User: An arginine stands out beside the largely hydrophobic strands of this site on an H-type lectin domain-containing protein from a Pseudomonadota bacterium.

Target: MTRVRASATTTALAASLVVKADRGTLYGLTGYNNRSSSQFIQIHDASSLPADAAVPTIVFQVPATSPFSLDYNEGREFQVGIVVSNSSTAATKTIGSADCWFDVQYI

Starting nanobody: QVQLVESGGGLVQVGGSLRLSCVVSGSPSSLLTLGWYRQAPGKRREMVADIIIGGRAYYAGSVKGRFTISRDNAKKTSYLQMNNVKPEDTGVYYCRLISASDYWGQGTQVTVSS

Structure prediction before any mutation:
Amino acid sequence: MTRVRASATTTALAASLVVKADRGTLYGLTGYNNRSSSQFIQIHDASSLPADAAVPTIVFQVPATSPFSLDYNEGREFQVGIVVSNSSTAATKTIGSADCWFDVQYI
Amino acid sequence: QVQLVESGGGLVQVGGSLRLSCVVSGSPSSLLTLGWYRQAPGKRREMVADIIIGGRAYYAGSVKGRFTISRDNAKKTSYLQMNNVKPEDTGVYYCRLISASDYWGQGTQVTVSS
């Protein structure tokens, strides 16, 4: 079965990106942390950017001024929607400054 | 160097239970997101479950209600409890550490017999 994948990408430095406001499947996330310190990148199962203190579905850390890449070649399902954000904390969302680039492949 | 080692695989009867373990060594930082994947012969590798450092877990629909992922942060270990196993659960099970560099284990075979 062949699926047509979509891309969502930031057009300016951002703290977040609403990738899809409805259930979907994540296939890839690439981006860049333009901050001069490390920060966390989070992926939320939500149809819009959730409030701070929300618990993410996926979290990883990115060093200062560094790219990041996450592959889900098999597809990772999201039931409500797909939102990516930076965060200063790992286990919950604490939104940072508009200092990241995000590029996401999904269905 | 970061290494992930799975254990606990083997032969299990339909309807039975099996517990898989994945020990992570050599990581210089906190283990933030850990996952379990599986691959049956002739099929693509598929996600089974993942869990973040705070304990929130997600499951593929095919295993939801039957499998439980957990973690012991002190032991740097992820567990996959497989209950009420079915023939379609047969395959090689891999653990994954999601980080700036993506890490996978070598896999452990699970075979569900009728």
């Amino acid at each position: 079965m062949t699926r047509v994948r979509a891309s969502a990408t930031t057009t300016a430095l951002a703290a977040s990106l609403v990738v899809k406001a409805d259930r979907g499947t994540l296939y890839g996330l690439t981006g860049y942390n333009n901050r001069s310190s490390s920060q966390f990148i989070q992926i939320h199962d939500a149809s819009s950017l959730p409030a701070d203190a929300a618990v993410p579905t996926i979290v990883f850390q990115v060093p200062a001024t560094s790219p990041f890449s996450l592959d889900y070649n098999e597809g990772r399902e999201f039931q409500v929607g797909i939102v990516v954000s930076n965060s200063s904390t790992a286990a919950t969302k604490t939104i940072g400054s508009a200092d990241c680039w995000f590029d996401v492949q999904y269905i | 160097q970061v290494q992930l080692v799975e254990s606990g695989g083997g032969l299990v009867q339909v309807g039975g239970s099996l517990r898989l373990s994945c020990v992570v060594s050599g990581s210089p930082s906190s283990l933030l997101t850990l996952g379990w994947y599986r691959q049956a012969p002739g099929k693509r590798r598929e996600m089974v479950a993942d869990i973040i450092i705070g304990g929130r877990a997600y499951y593929a629909g095919s295993v939801k209600g039957r499998f439980t992922i957990s973690r012991d942060n002190a032991k740097k270990t992820s567990y996959l409890q497989m209950n009420n196993v079915k023939p379609e659960d047969t395959g090689v099970y891999y653990c994954r550490l999601i980080s700036a560099s993506d890490y996978w284990g070598q896999g452990t075979q699970v075979t569900v017999s009728s």

How should I read the trials?

Expert: Structures and outcomes alike are computed from predicted interfaces, not measured. Each trial modifies the baseline, the best design so far. Replacements are in the binder, and the residues they contact are the target's. Numbering is sequential, not an antibody scheme.

User: In CDR2, Asp50 forms a salt bridge with target Arg76. What does p.Asp50Tyr do?

Expert: It is expected to hurt greatly, and no reliable pose emerges. A bulky, neutral ring probably cannot replace the charge pairing.

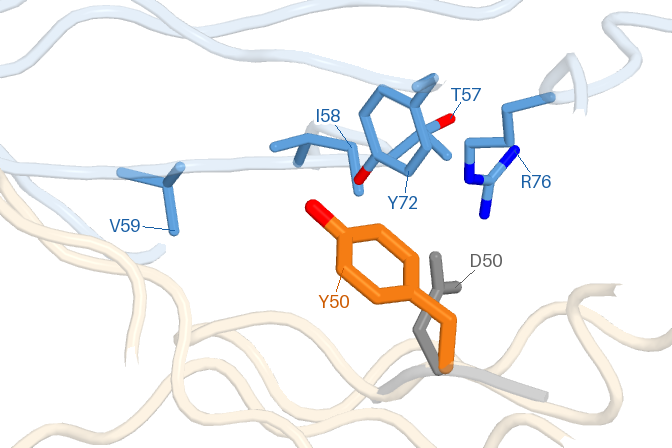
p.Asp50Tyr overlaid on the baseline pose near target Tyr72 and Arg76, with the old side chain gray, the new orange and target residues blue. In every panel, a dashed line is a polar contact in that particular model; a bond that most other predictions lack is treated as absent in the text.

User: And p.Asp50Leu/p.Tyr58Phe/p.Ser99Gly? Alongside that bridge, Tyr58 lies against Arg76 and hydrogen-bonds to Gln79 and the Glu77 backbone. Ser99, in CDR3, grazes Phe60.

Expert: The calculation strongly disfavors it and cannot place the binder confidently. Losing the bridge may be explanation enough.

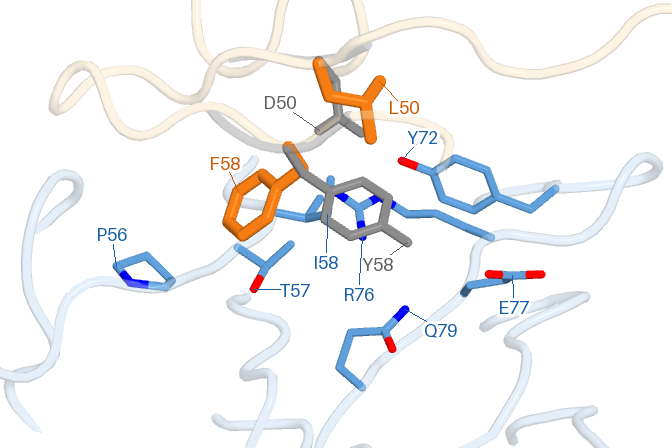
p.Asp50Leu/p.Tyr58Phe overlaid on the baseline pose near target Arg76, Glu77 and Gln79.

User: What about p.Leu32Met/p.Ser99Ala? Leu32, in CDR1, contacts Phe40, Val59, Phe60 and Gln61, while Ser99 grazes Phe60.

Expert: This is a better predicted binder and becomes the baseline. Met32 trades Gln61 for Ala90, and Ala99 brushes Phe60 and Ser69. Flexible methionine may fit the hydrophobic patch better, though neither replacement is isolated.

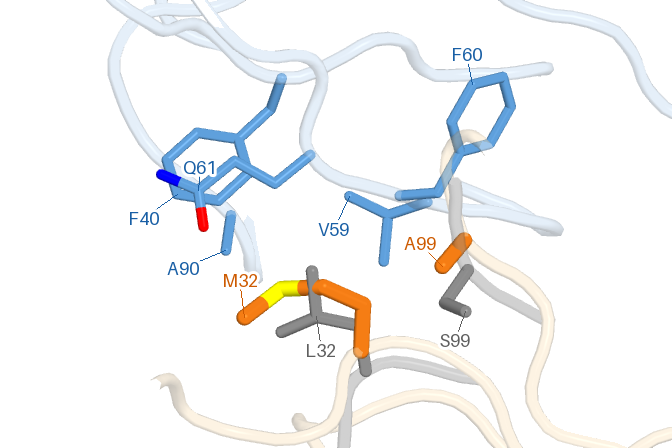
p.Leu32Met/p.Ser99Ala near target Phe40, Phe60 and Ala90.

User: How does p.Ser29Leu/p.Met32Leu/p.Asp102Ser fare? Ser29 skims Gln61, Met32 covers the Phe40 patch, and Asp102 has no steady partner.

Expert: Predicted binding is about unchanged, so the baseline stays. Leu32 swaps Ala90 for Gln61, Leu29 skims Gln61, and Ser102 brushes Leu70. Binder Ile98 and Ala100 gain contacts with target Ile58 and Phe68, respectively. Small effects may cancel.

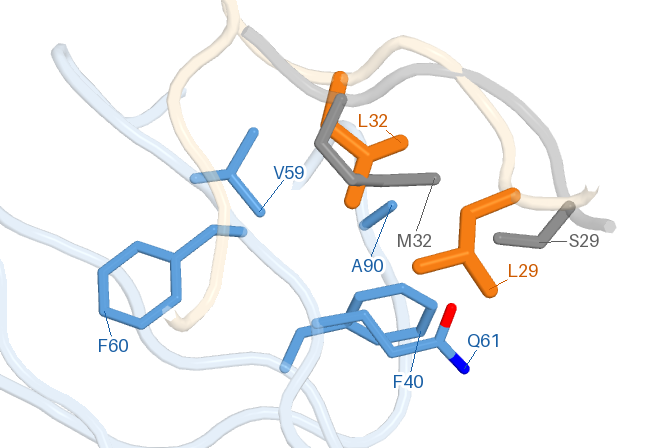
p.Ser29Leu/p.Met32Leu near target Phe40 and Gln61.

User: And p.Met32Leu/p.Ile53Val/p.Tyr58Phe? The old residues rest on the Phe40 patch, Ala91 and Arg76, respectively.

Expert: It is predicted to bind worse. Leu32 again swaps Ala90 for Gln61, Val53 meets Ala90 and Ala91, and Phe58 shifts to Thr57. Binder Tyr37 gains Glu74, but binder Ile52 loses Ile58 and binder Arg56 loses its hydrogen bond to Val55. CDR2 may sit less well.

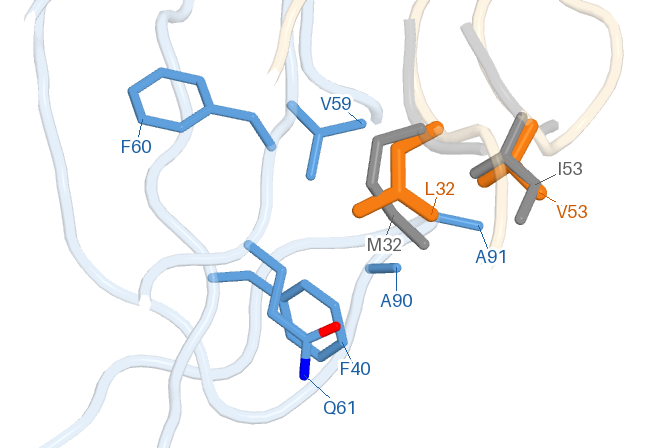
p.Met32Leu/p.Ile53Val near target Phe40, Ala90 and Ala91.

User: What of just p.Met32Leu/p.Tyr58Phe, at the Phe40 patch and Arg76?

Expert: This too is a poorer predicted binder, so the decline does not require Val53. Leu32 exchanges Ala90 for Gln61, Phe58 hardly reaches Arg76, and target Ile58 contacts binder Ile98 instead of Ile52. Either replacement could be responsible.

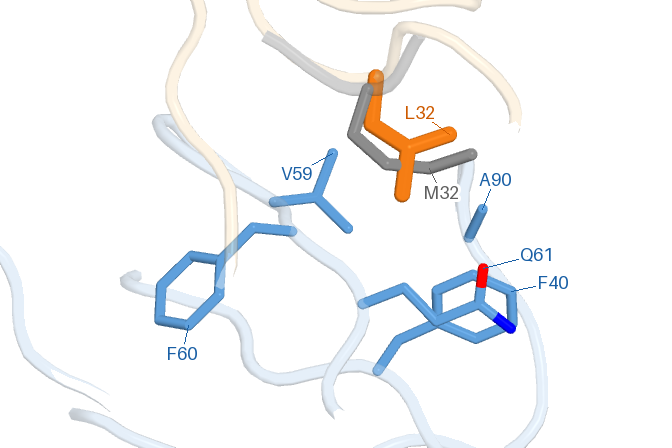
p.Met32Leu near target Phe40, Gln61 and Ala90.

User: Binder Tyr58 leans on Arg76. What happens with p.Tyr58Glu?

Expert: The calculation favors it, and it joins the baseline. Glu58 only brushes Thr57 and Arg76, while binder Ile98 gains target Ile58. Another negative charge near the arginine may help, although no new salt bridge appears.

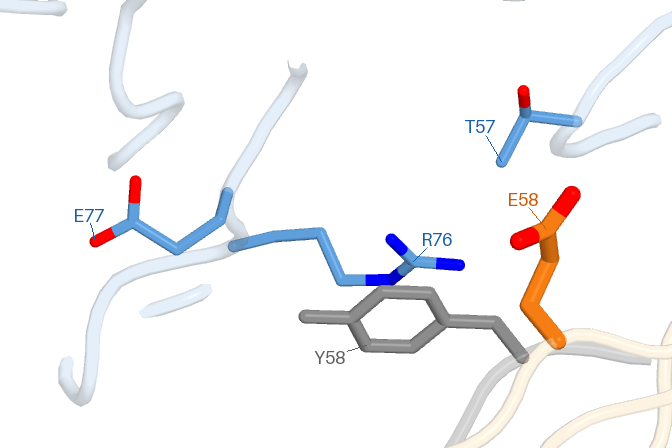
p.Tyr58Glu near target Thr57, Arg76 and Glu77.

User: And p.Asp50Val/p.Arg56Lys/p.Ser101Tyr? Asp50 pairs with Arg76, Arg56 contacts Val55 and hydrogen-bonds to its backbone, and Ser101 skims Ser69.

Expert: It is predicted to bind far worse, with no dependable pose. The missing carboxylate is the likeliest cause, though the other replacements may contribute.

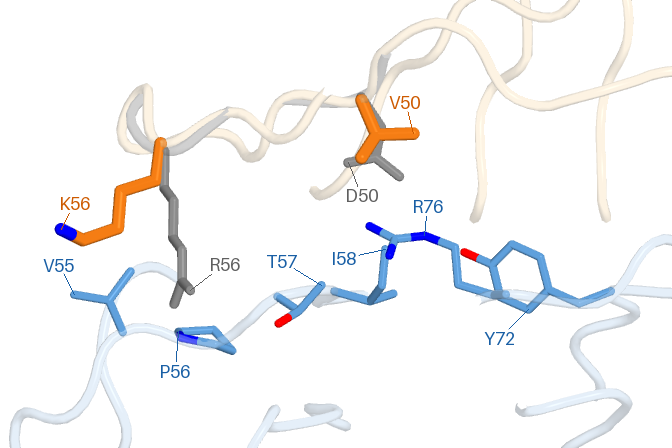
p.Asp50Val/p.Arg56Lys overlaid on the baseline pose near target Val55 and Arg76.

User: What about p.Met32Trp/p.Arg56Leu/p.Ala99Leu? Met32 covers the Phe40 patch, Arg56 holds Val55, and Ala99 brushes Phe60 and Ser69.

Expert: This is a much poorer predicted binder. Trp32 adds Gln61, Leu56 keeps Val55 without the hydrogen bond, and Leu99 grazes Phe60. Binder Asp50 gains Ile58, while binder Ile53 loses Ala91. The lost bond or excess bulk may be to blame.

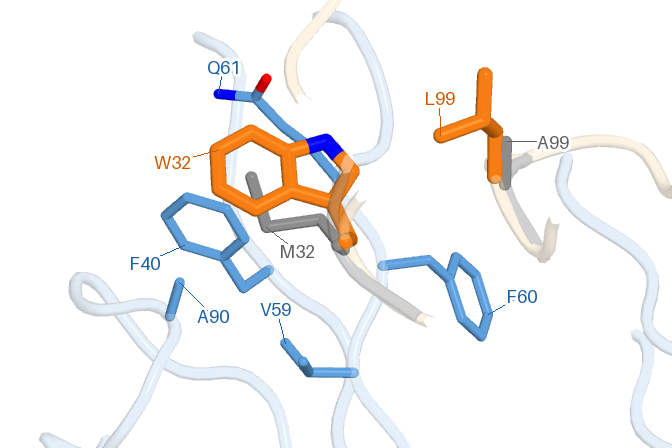
p.Met32Trp/p.Ala99Leu near target Phe40, Phe60 and Gln61.

User: Binder Ile53 sits against Ala91. How does p.Ile53Phe fare?

Expert: It is expected to hurt. Phe53 finds no steady contact, suggesting that the ring fits this target loop poorly.

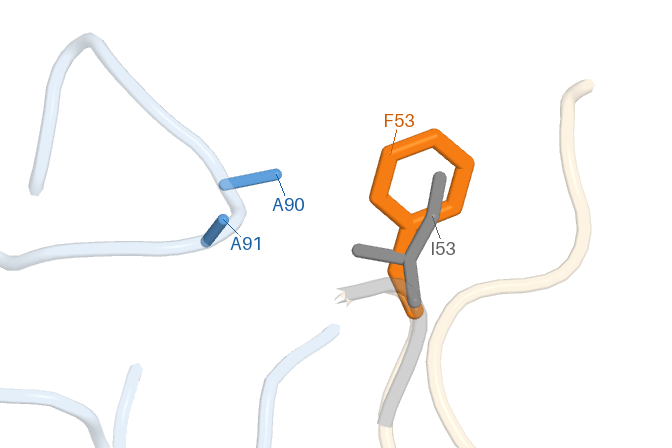
p.Ile53Phe near target Ala90 and Ala91.

User: And p.Asp50Pro/p.Ile53Glu/p.Asp102Glu? Asp50 pairs with Arg76, Ile53 meets Ala91, and Asp102 now skims Leu70 and Asp71.

Expert: It is heavily disfavored by the calculation, leaving the pose uncertain. Proline removes the charge needed for the bridge and may also distort the binder's strand.

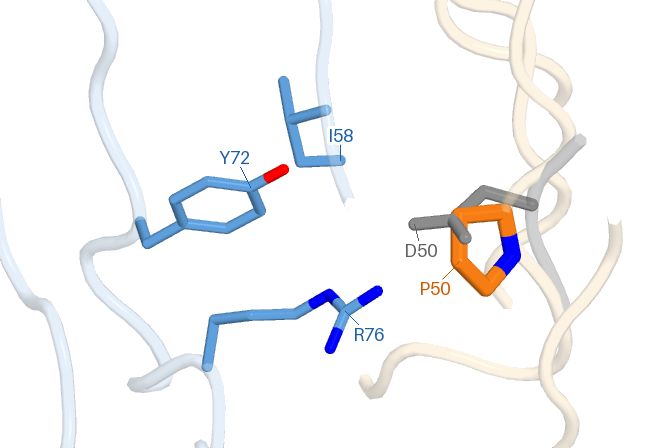
p.Asp50Pro overlaid on the baseline pose near target Ile58, Tyr72 and Arg76.

User: What does p.Met32Leu/p.Gly54Thr/p.Ala99Ser do? Met32 covers its patch, Gly54 grazes Ala91, and Ala99 brushes Phe60 and Ser69.

Expert: The variant is predicted to bind worse. Leu32 adds Gln61, Ser99 keeps the light contacts, and Thr54 settles on Ala91 as binder Ile53 loses it. Threonine may displace its neighbor, but the contacts give no clear cause.

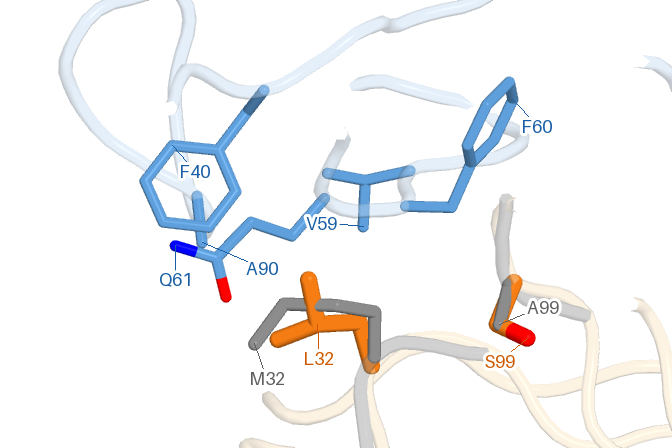
p.Met32Leu/p.Ala99Ser near target Phe40, Phe60 and Gln61.

User: In CDR1, Thr33 hydrogen-bonds to the Val59 backbone. What about p.Thr33Lys?

Expert: It is expected to hurt severely, and no trustworthy pose remains. Long, charged lysine probably cannot reproduce threonine's close approach to the strand.

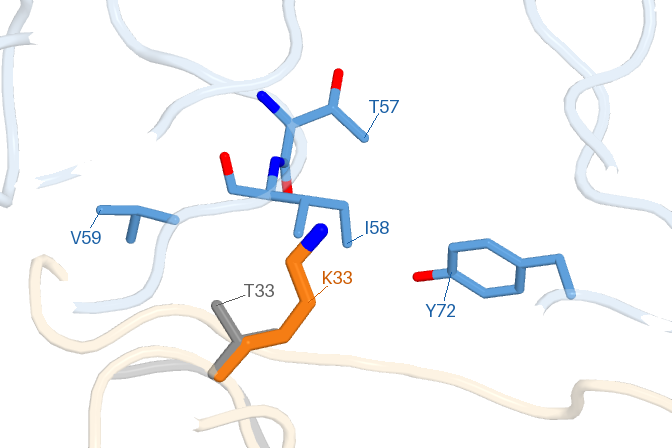
p.Thr33Lys overlaid on the baseline pose near target Ile58 and Val59.

User: And p.Ile52Phe/p.Ile98Ala/p.Asp102Val? Ile52 contacts Pro56, Ile58 and Val59; Ile98 contacts Ile58, Phe60 and Leu70; Asp102 skims Leu70 and Asp71.

Expert: That gives a far poorer predicted binder with no convincing placement. Enlarging one isoleucine and shrinking the other could create both crowding and a cavity, though their effects are not separated.

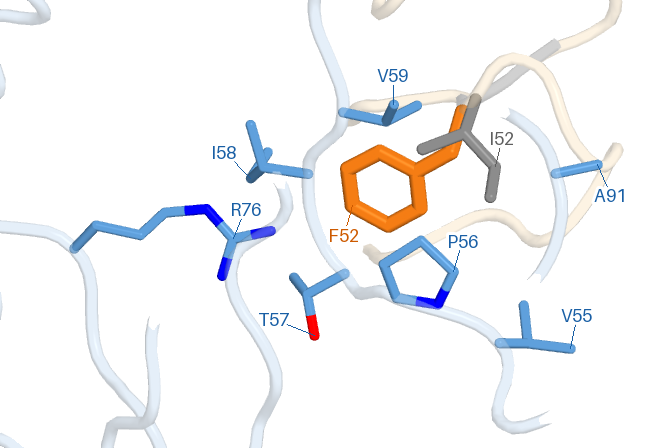
p.Ile52Phe overlaid on the baseline pose near target Pro56, Ile58 and Val59.

User: How does p.Met32Tyr/p.Ser101Arg/p.Asp102Ser fare? Met32 contacts Phe40, Val59, Phe60 and Ala90; Ser101 skims Ser69; Asp102 skims Leu70 and Asp71.

Expert: It is predicted to bind better and becomes the baseline. Tyr32 trades Phe60 for Gln61, Arg101 brushes Ser69, Ser102 brushes Leu70, and binder Ile53 loses Ala91. Tyrosine may suit the patch's polar rim, or a more positive CDR3 may suit target Asp71. No single replacement can take the credit.

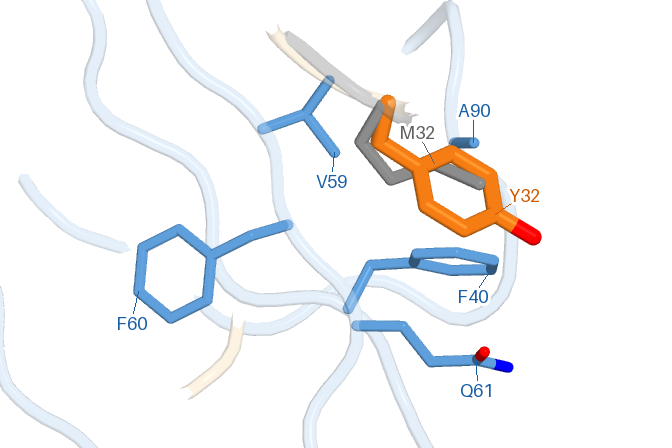
p.Met32Tyr near target Phe40, Gln61 and Ala90.

User: And p.Tyr32Leu/p.Glu58Phe/p.Ala99Ser? Tyr32 covers the Phe40 patch, Glu58 brushes Thr57 and Arg76, and Ala99 grazes Phe60, Gln61 and Ser69.

Expert: The calculation disfavors it. Leu32 adds Phe60, Phe58 rests on Arg76, and Ser99 keeps the light contacts. Binder Ile53 regains Ala91, while binder Ile52 loses Ile58. The added packing may not repay the lost negative charge.

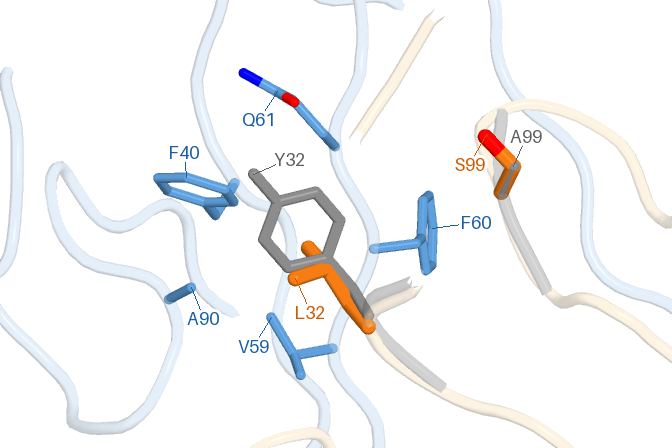
p.Tyr32Leu/p.Ala99Ser near target Phe40, Phe60 and Gln61.

User: Which design is best overall?

Expert: It carries p.Leu32Tyr/p.Tyr58Glu/p.Ser99Ala/p.Ser101Arg/p.Asp102Ser. It has a confidently modelled interface and is predicted to bind far better than the start.

Final nanobody: QVQLVESGGGLVQVGGSLRLSCVVSGSPSSLYTLGWYRQAPGKRREMVADIIIGGRAEYAGSVKGRFTISRDNAKKTSYLQMNNVKPEDTGVYYCRLIAARSYWGQGTQVTVSS

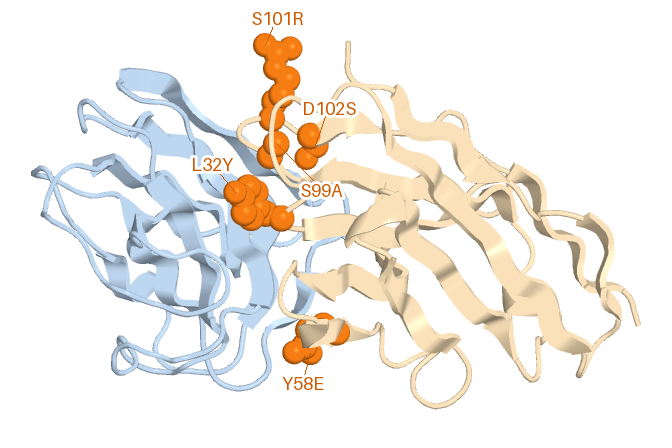
The final complex, with the target pale blue, the binder pale orange and side chains differing from the start as orange spheres.

User: What does this target want from a binder?

Expert: The predictions favor acidic side chains facing target Arg76: Asp50 for the salt bridge, with Glu58 nearby. They also favor hydrogen bonds to the target's backbone, from binder Thr33 to Val59, Arg56 to Val55, Arg96 to Asp71, and the Ala100 backbone to Ser69.

Binder Ile52 and Ile98 supply aliphatic packing around target Ile58, while framework Tyr37 and Met47 rest on target Tyr72 and Arg76. At binder position 32, methionine and tyrosine appear in favored designs, though always alongside other replacements.

The predictions argue against losing Asp50, and against lysine at binder position 33 or phenylalanine at 53. Phenylalanine at binder position 58 also looks unpromising, although it appears only in combinations.